The target is a DUF3969 domain-containing protein from Bacillaceae. Its site is a mostly helical surface where many acidic side chains lie beside a small hydrophobic patch.

Target sequence: MDQLLLNATSKEELEKILLLNVVGLIEGINENSITIEEAEKVLFSPYIMKLVDSMGISKEVLEVIHLGTELEDVESLIPEKLPESLIEIKEKSINLLEKRKEHKFQDKVIKKY

Starting antibody Fv: VH: QVQLQESGPGLVKPSETLSLTCTVSGFELSFVFIHWVRQAPGKGLEWLGVIHYKIPGGYNTPFTSRLTISVDTSKNQFSLKLSSVTAADTAVYYCARNESGALLHWGQGTLVTVSS VL: EIVLTQSPDFQSVTPKEKVTITCRASQSVKNKLHWYQQKPDQSPKLLIKHASTLASGIPSRFSGSGSGTDFTLTINSLEAEDAATYYCQQAKRSPLTFGQGTKLEIK

Predicted starting complex, target first:
């Protein structure tokens, strides 16, 4: 089976791709269409944080991903606060996307690997 | 090096409010949960609740009406207030750092005695 | 609330013996089960996290096993310094709960 690549040609494109994925995962969790455990495999893990930090993304974007990595503990330790945490992550992510709306993608993002 | 240290009044009168602080160092506050646990003399461990510096605290069910856990990031301090105390609240109180639900680093504990 | 029941409550043991302590959960906690050692007048110390992972700095004579509802802490060659009270704790569901404790004494 062929593989797909999500391609970013700049730091700003990488940040937008990450933020779009955060919003999608948060909505998937909100609608019970994906679990927090699955979201960790996609984006919300220490592995991903270390990887994208090494690529020099802004601290604001890294913070949003970090909040995502805390969702498992929120669910297990203080589950009544999970809805608020999901809303916070989504709102921060959308605000960061709005700050970046002048940074247009230059070409198709998805490519065959 | 990670350090947690509880401090408090030692003696509290019945019906009053018990106030404790946990002063922390050696790790980033913005990325951890802090637990509060107590132990009555000669008894086992009882979880009181947990807080993250950005997320309001969660409490063990018997304490939801009497317990407030808070954080002051400017002082690297977590606080516990327990109102309307009785002799049953006499215990050593601990704060502890969370690591995926385990309590990795503990303070030394502070004894609070509720007595007339 | 998940109730953790330890066995035994108390055990008097001879040095170099193998000691086994059990913890049973009232419902599955998967691997979210942790073990602590507490010596008199000291704070608890984490021994085993996530059922079987030895915490940093803990001697290899300590080990943990189990998943779901039945868990075991093993001390494979007891030393005098291991006289303490041992607690299991779950973090699968709030509220976090502890077992009632198992006190080990040296004969």
């Amino acid at each position: 089976m062929d593989q797909l690549l999500l391609n970013a040609t700049s730091k700003e494109e990488l940040e937008k791709i990450l933020l779009l994925n955060v919003v999608g995962l948060i909505e998937g969790i909100n609608e019970n269409s994906i679990t927090i455990e699955e979201a960790e495999k996609v984006l919300f893990s220490p592995y991903i944080m270390k990887l994208v930090d090494s690529m020099g993304i802004s601290k604001e974007v890294l913070e949003v991903i970090h909040l995502g990595t805390e969702l498992e503990d929120v669910e297990s330790l203080i589950p009544e606060k999970l809805p608020e945490s999901l809303i916070e992550i989504k709102e921060k992510s959308i605000n960061l996307l709005e700050k970046r709306k002048e940074h247009k993608f230059q070409d198709k993002v998805i490519k065959k690997y | 090096q990670v350090q947690l240290q509880e401090s408090g009044p030692g003696l509290v009168k019945p019906s009053e409010t018990l106030s404790l602080t946990c002063t922390v160092s050696g790790f980033e506050l913005s990325f951890v949960f802090i637990h509060w646990v107590r132990q009555a003399p000669g008894k086992g461990l009882e979880w009181l609740g947990v807080i993250h510096y950005k997320i309001p605290g969660g409490y063990n069910t018997p304490f939801t009406s009497r317990l407030t856990i808070s954080v002051d990031t400017s002082k690297n301090q977590f606080s516990l207030k327990l109102s309307s105390v009785t002799a049953a609240d006499t215990a050593v109180y601990y704060c502890a750092r969370n690591e995926s639900g385990a309590l990795l680093h503990w303070g030394q504990g502070t004894l609070v005695t509720v007595s007339s | 609330e998940i109730v953790l029941t330890q066995s035994p409550d108390f055990q008097s043991v001879t040095p170099k013996e193998k000691v086994t302590i059990t913890c049973r959960a009232s419902q599955s906690v998967k691997n979210k089960l942790h073990w602590y050692q507490q010596k008199p007048d000291q704070s608890p110390k984490l021994l085993i996290k996530h059922a079987s992972t030895l915490a940093s700095g803990i001697p290899s004579r300590f080990s943990g096993s189990g998943s779901g509802t039945d868990f075991t802490l093993t001390i494979n060659s007891l030393e005098a310094e291991d006289a303490a009270t041992y607690y299991c704790q779950q973090a699968k569901r709030s509220p976090l709960t502890f077992g009632q404790g198992t006190k080990l004494e040296i004969k």

Binder residues are marked HC (heavy chain) or LC (light chain) and numbered sequentially along each chain; unmarked residues belong to the target. All structures and outcomes here come from computation, not measurement.

At the start, HC Phe33, HC His35, HC Ile55 and LC Leu96 gather around the patch of Val74, Leu77 and Ile78. HC His52 hydrogen-bonds to Glu70, HC Asn98 does so to Asp73, and LC Lys32 pairs with Glu72. Each mutant is built on and compared with the template, the best design so far.

Q: What do HC Phe33 to Gly and HC Ile55 to Glu do together?

A: Predicted binding is much weaker. HC Phe33 in CDR-H1 lies against Asp73, Val74, Leu77 and Ile78, and HC Ile55 in CDR-H2 against Ile78 and Lys81. The mutant cannot be placed reliably, plausibly because it loses hydrophobic cover and brings negative charge to an acidic surface.

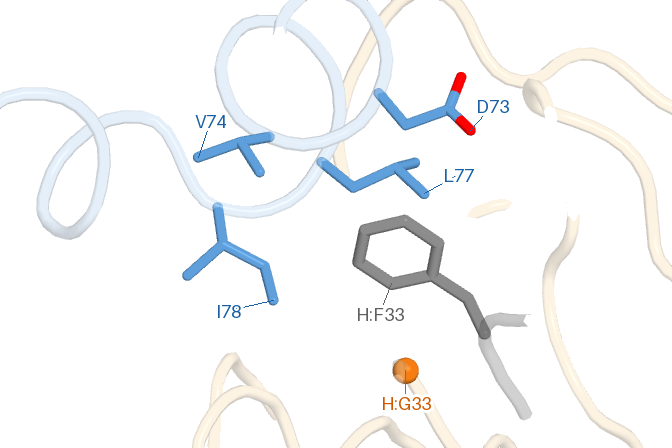
HC Phe33 to Gly, old side chain gray and new residue orange, with target Asp73, Val74, Leu77 and Ile78 in blue. Dashes in these pictures mark polar contacts in a single prediction; a bond that most other predictions lack is treated as absent in the text.

Q: How does LC Ala91 to Ser fare?

A: Predicted binding is about the same, so the template stays. Either residue only grazes Ser76 from CDR-L3, and the added hydroxyl gains no hydrogen bond to the target.

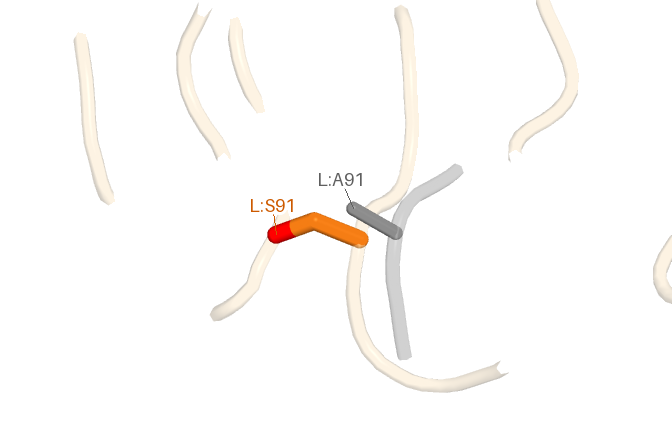
LC Ala91 to Ser, with no target residue near enough to draw.

Q: What about HC Gly58 to Trp with LC Ser94 to Gly?

A: The pair weakens predicted binding. In the template, LC Ser94 hydrogen-bonds to the backbones of Ser76 and Leu77, while HC Gly58 skims Ile78 and Glu80. No dependable pose emerges for the mutant; the lost serine side chain or the bulky indole could be responsible.

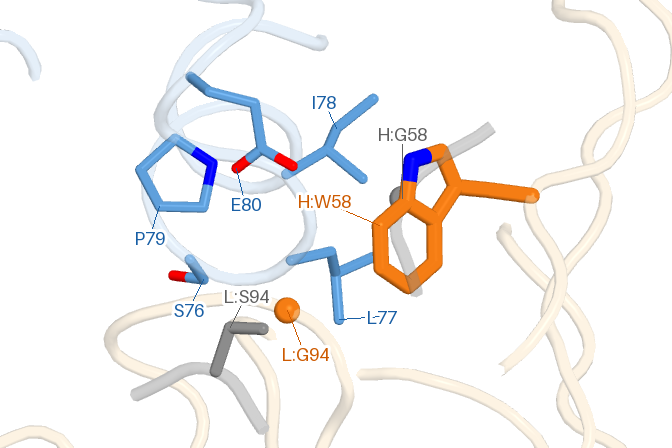
LC Ser94 to Gly and HC Gly58 to Trp, beside Ser76 through Glu80.

Q: What follows from HC Lys54 to Arg?

A: Predicted binding is stronger, and this becomes the template. The CDR-H2 lysine pairs with Glu63 but sits near the like-charged Lys92. Arginine forms a salt bridge with Glu88 instead, which may ease that repulsion. Elsewhere, HC Phe31 gains contact with Leu67, and LC Lys30 pairs with Glu37.

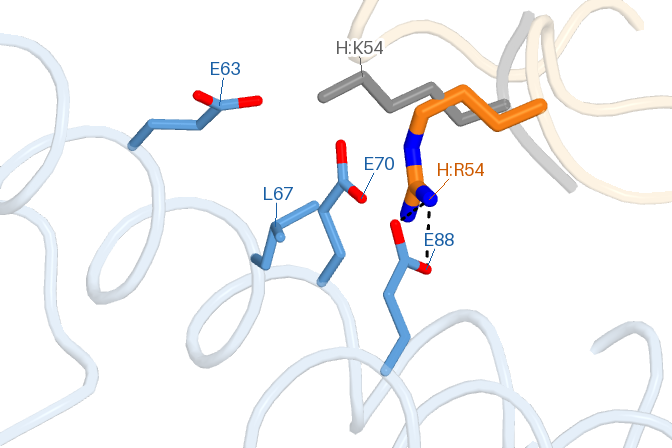
HC Lys54 to Arg, with Glu63, Leu67, Glu70 and Glu88.

Q: How do HC Phe31 to Leu and HC Arg54 to Trp fare?

A: The mutant is predicted to bind more weakly. Leucine keeps the phenylalanine's contacts with Glu63 and His66 and adds a backbone hydrogen bond to His66, but loses Leu67 and Glu70. Tryptophan trades the Glu88 salt bridge for packing against Leu67, Glu88 and Lys92. HC His52 also loses Glu70, and HC Phe33 exchanges Leu77 for Glu70. Neither mutation can be blamed alone.

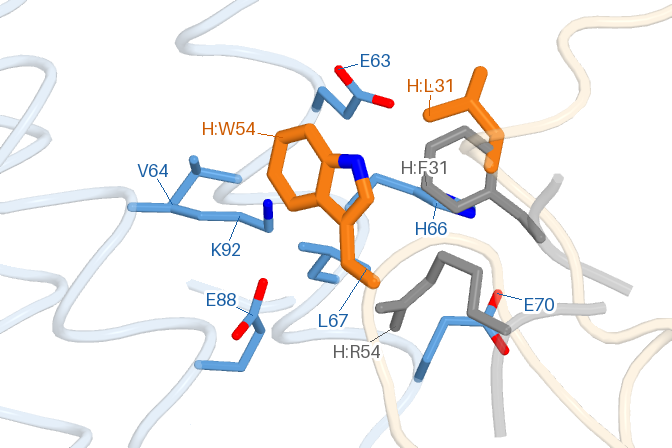
HC Phe31 to Leu and HC Arg54 to Trp, with Glu63, His66, Leu67, Glu70, Glu88 and Lys92.

Q: What does LC Ser94 to Gln do?

A: Weaker binding is predicted, with no reliable pose. Serine nestles against Leu77 and bonds to the target backbone, a close approach that the longer glutamine probably cannot reproduce.

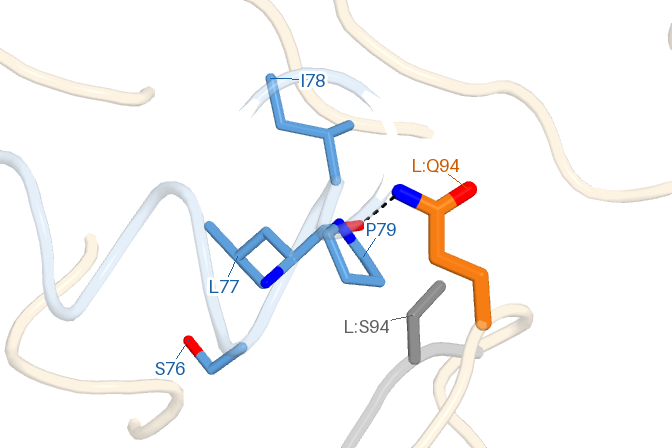
LC Ser94 to Gln, beside Ser76, Leu77, Ile78 and Pro79.

Q: And HC Ile55 to Trp?

A: Predicted binding hardly changes, and isoleucine stays. Tryptophan leaves Ile78 and Lys81 for Leu67, Glu70, Val74, Ser85 and Glu88, hydrogen-bonding to Glu88. HC Arg54 gains a salt bridge with Glu63, but HC His52 packing against Glu70 and the LC Lys30 bridge disappear. Gains and losses seem to cancel.

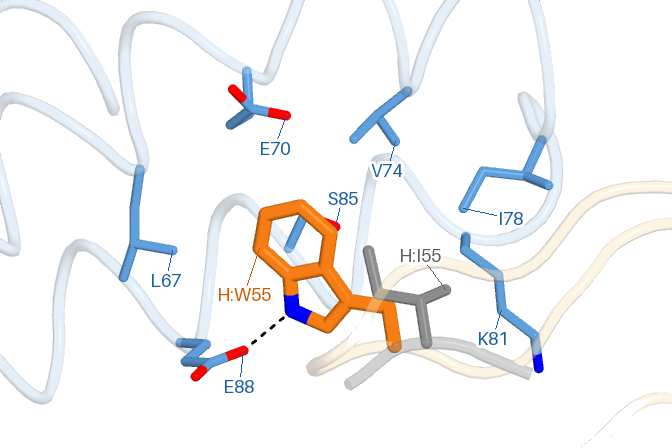
HC Ile55 to Trp, with Leu67, Glu70, Val74, Ile78, Lys81, Ser85 and Glu88.

Q: What comes of HC Phe31 to Asn with HC Ile55 to Val?

A: Together they give weaker predicted binding. Where the CDR-H1 ring spans Glu63, His66, Leu67 and Glu70, asparagine meets only His66, with a backbone hydrogen bond. Valine keeps Lys81 but loses Ile78, and LC Lys30 parts from Glu37. The two smaller side chains probably cover too little surface.

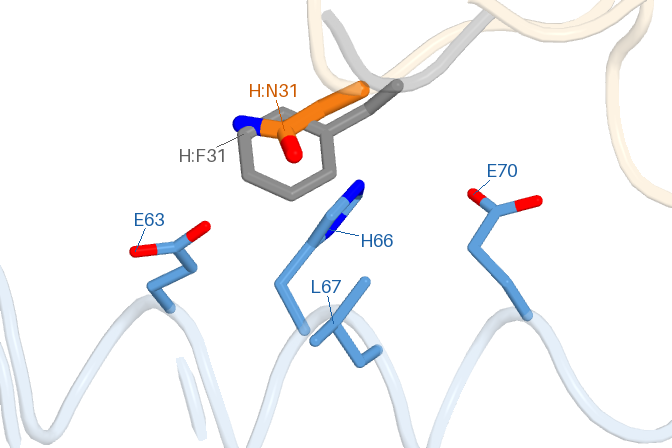
HC Phe31 to Asn, with Glu63, His66, Leu67 and Glu70.

Q: How does HC Ser100 to Pro turn out?

A: Predicted binding is weaker. The CDR-H3 serine only brushes Asp73, whereas proline presses against His66, Thr69 and Glu70, and the antibody shifts. HC Phe31 leaves Glu63 and His66 and reaches Glu88, HC His52 gains Ile78, and HC His35 loses Leu77. The rearrangement appears to cost more than the new packing supplies.

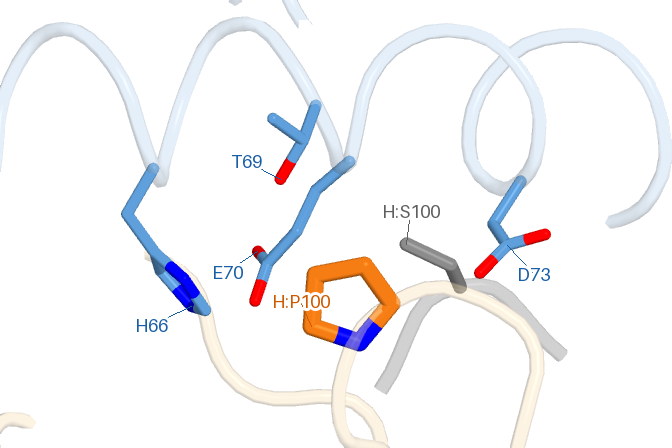
HC Ser100 to Pro, the old binder overlaid on the new pose, with His66, Thr69, Glu70 and Asp73.

Q: What happens with HC Arg54 to Asp?

A: It weakens predicted binding. The Glu88 salt bridge goes, aspartate finds no lasting contact, and HC His52 stops packing against Glu70. A short carboxylate likely suits these acidic surroundings poorly.

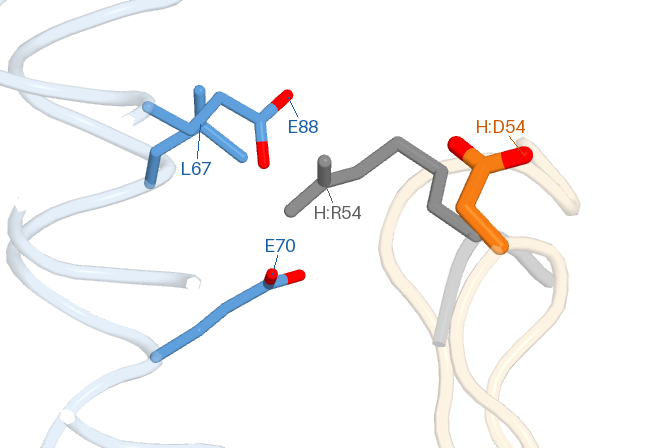
HC Arg54 to Asp, with Leu67, Glu70 and Glu88.

Q: What is the effect of HC Asn98 to Leu?

A: Binding is predicted to be far weaker, and no trustworthy pose remains. Asparagine hydrogen-bonds to Asp73 from CDR-H3. Leucine is similar in size but its side chain cannot donate that bond, suggesting that Asp73 needs a polar partner.

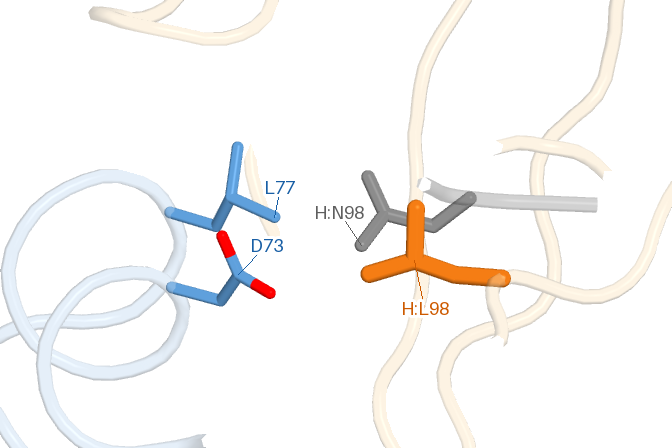
HC Asn98 to Leu, with Asp73 and Leu77.

Q: What about HC Gly57 to Pro with HC Gly58 to Asn?

A: The pair strengthens predicted binding, and both enter the template. The glycines make only glancing contact around Ile78. HC Asn58 now rests on Ile78 and hydrogen-bonds to the Leu77 backbone, while LC Ser94 gives up its own bond there. HC Pro57 has no persistent target contact but may shape the loop; their separate contributions are unknown.

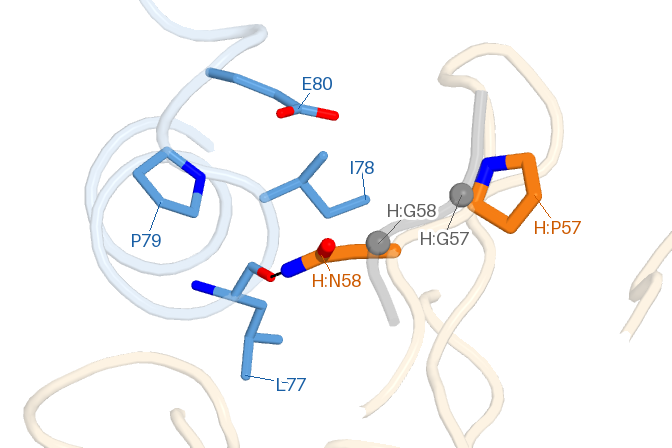
HC Gly57 to Pro and HC Gly58 to Asn, beside Leu77, Ile78, Pro79 and Glu80.

Q: How does HC Ile55 to Val fare on this template?

A: Predicted binding is much weaker. Isoleucine lies against Ile78 and Lys81, and valine is just one carbon smaller. With no reliable mutant pose, the contacts cannot explain so large a loss.

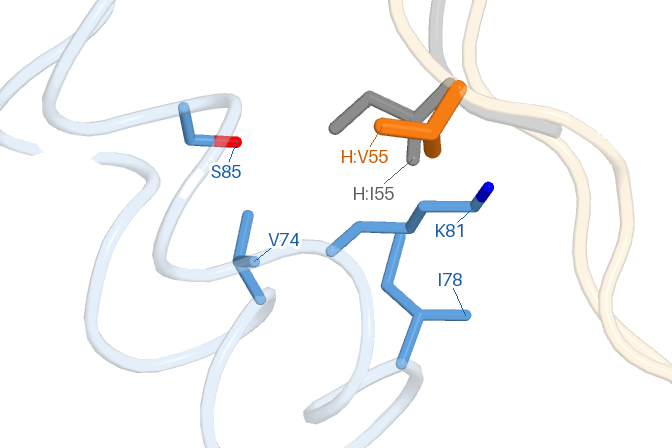
HC Ile55 to Val, with Val74, Ile78, Lys81 and Ser85.

Q: What does HC Pro56 to Gly do?

A: Much stronger binding is predicted, making this the template. Proline rests on Lys81, glycine scarcely reaches Ile78, and HC Phe31 loses Glu63, so the contacts do not account for the gain. Replacing one of two consecutive prolines may let CDR-H2 settle with less strain.

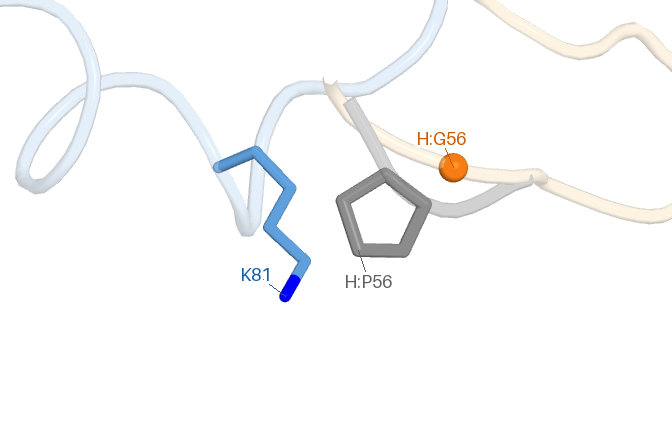
HC Pro56 to Gly, beside Lys81.

Q: How does HC Ile55 to Val fare on the current template?

A: Predicted binding is essentially unchanged, so isoleucine is kept. Valine holds both Ile78 and Lys81 and adds Val74. Only HC Gly56 separates this from the previous valine mutant, suggesting that a more flexible loop accommodates the shorter side chain.

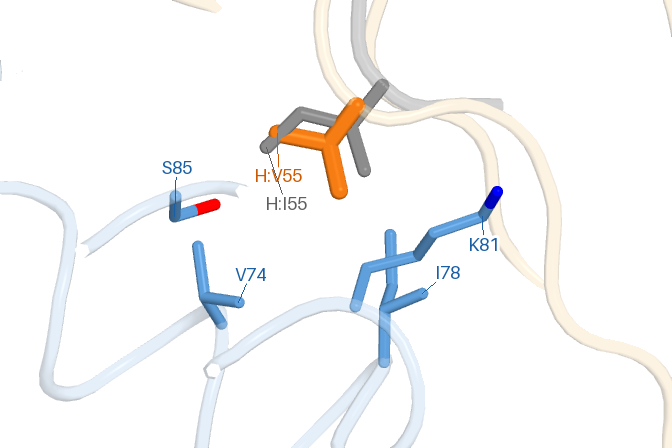
HC Ile55 to Val, among Val74, Ile78, Lys81 and Ser85.

Q: What follows from LC Lys30 to Glu?

A: Predicted binding stays level, and the template stands. A CDR-L1 salt bridge with Glu37 becomes a meeting of like charges, so that pairing probably contributes little.

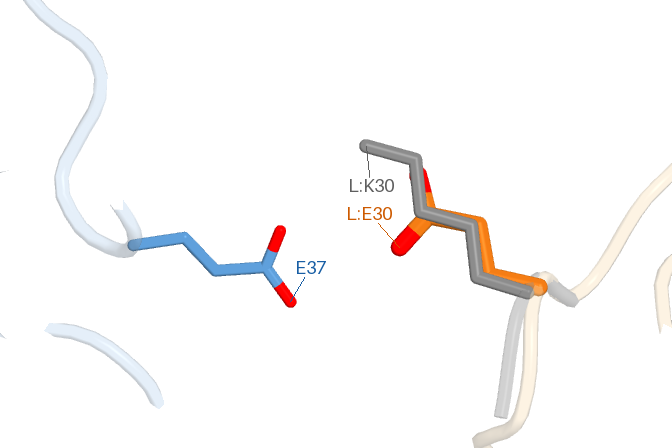
LC Lys30 to Glu, beside Glu37.

Q: What do HC Phe31 to Arg and HC Asn98 to Arg do together?

A: They make predicted binding far weaker. HC Arg31 pairs with Glu63 and holds His66, adding a backbone hydrogen bond, but loses the ring's contacts with Leu67 and Glu70. HC Arg98 replaces the Asp73 hydrogen bond with a salt bridge and touches Leu77. Meanwhile HC Arg54 loses a bridge to Glu70 that it makes in the template. The new charge pairs apparently cannot make up for the disturbed fit.

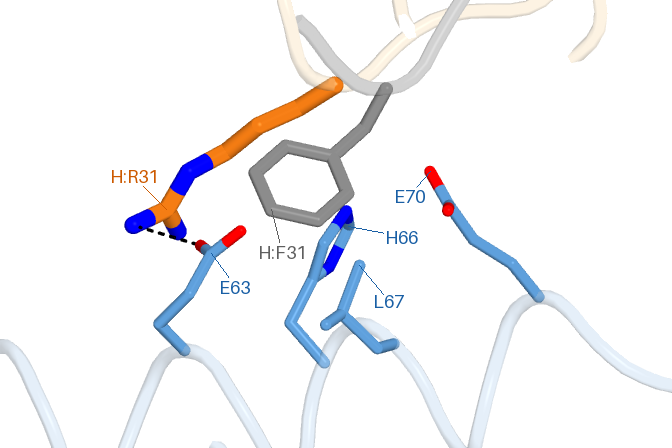
HC Phe31 to Arg, with Glu63, His66, Leu67 and Glu70.

Q: How does HC Phe31 to Tyr turn out?

A: Similar binding is predicted, and phenylalanine stays. Tyrosine loses Leu67 but still lies against His66 and Glu70, suggesting that either aromatic ring serves.

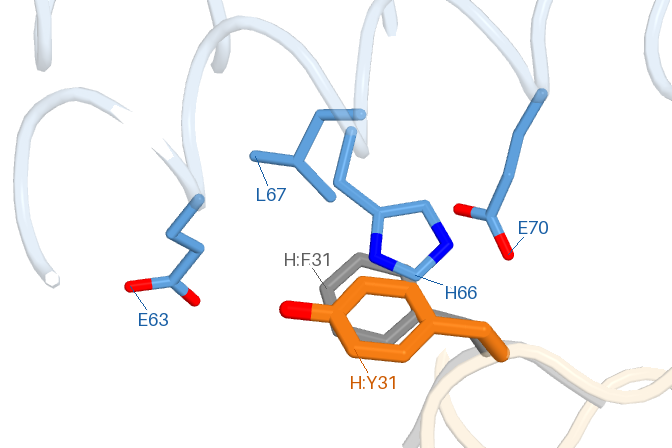
HC Phe31 to Tyr, with Glu63, His66, Leu67 and Glu70.

The best design overall carries HC Lys54 to Arg, HC Pro56 to Gly, HC Gly57 to Pro and HC Gly58 to Asn, all in CDR-H2. Its predicted binding is much stronger than the starting design's, and its interface is modelled with confidence.

Final design: VH: QVQLQESGPGLVKPSETLSLTCTVSGFELSFVFIHWVRQAPGKGLEWLGVIHYRIGPNYNTPFTSRLTISVDTSKNQFSLKLSSVTAADTAVYYCARNESGALLHWGQGTLVTVSS VL: EIVLTQSPDFQSVTPKEKVTITCRASQSVKNKLHWYQQKPDQSPKLLIKHASTLASGIPSRFSGSGSGTDFTLTINSLEAEDAATYYCQQAKRSPLTFGQGTKLEIK

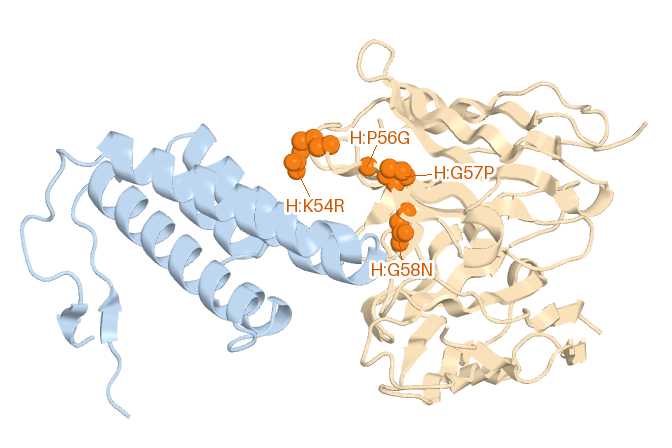
The whole final complex, target pale blue and binder pale orange, with side chains that differ from the start as orange spheres.

Against this target, the predictions favor hydrophobic cover over Val74, Leu77 and Ile78, centred on HC Phe33 and HC Ile55, with an aromatic ring at HC position 31 against His66 and Glu70. Around these they favor compact hydrogen-bonding residues: HC Asn98 for Asp73, LC Ser94 for the Ser76 backbone, and HC Asn58, introduced along with HC Pro57, for the Leu77 backbone. HC Arg54 suits Glu70 and Glu88, and glycine is preferred to proline at HC position 56.

The predictions disfavor aspartate at HC position 54, leucine at HC position 98, proline at HC position 100 and glutamine at LC position 94. Extra contacts or salt bridges bring no assured gain when they displace the existing packing and hydrogen bonds.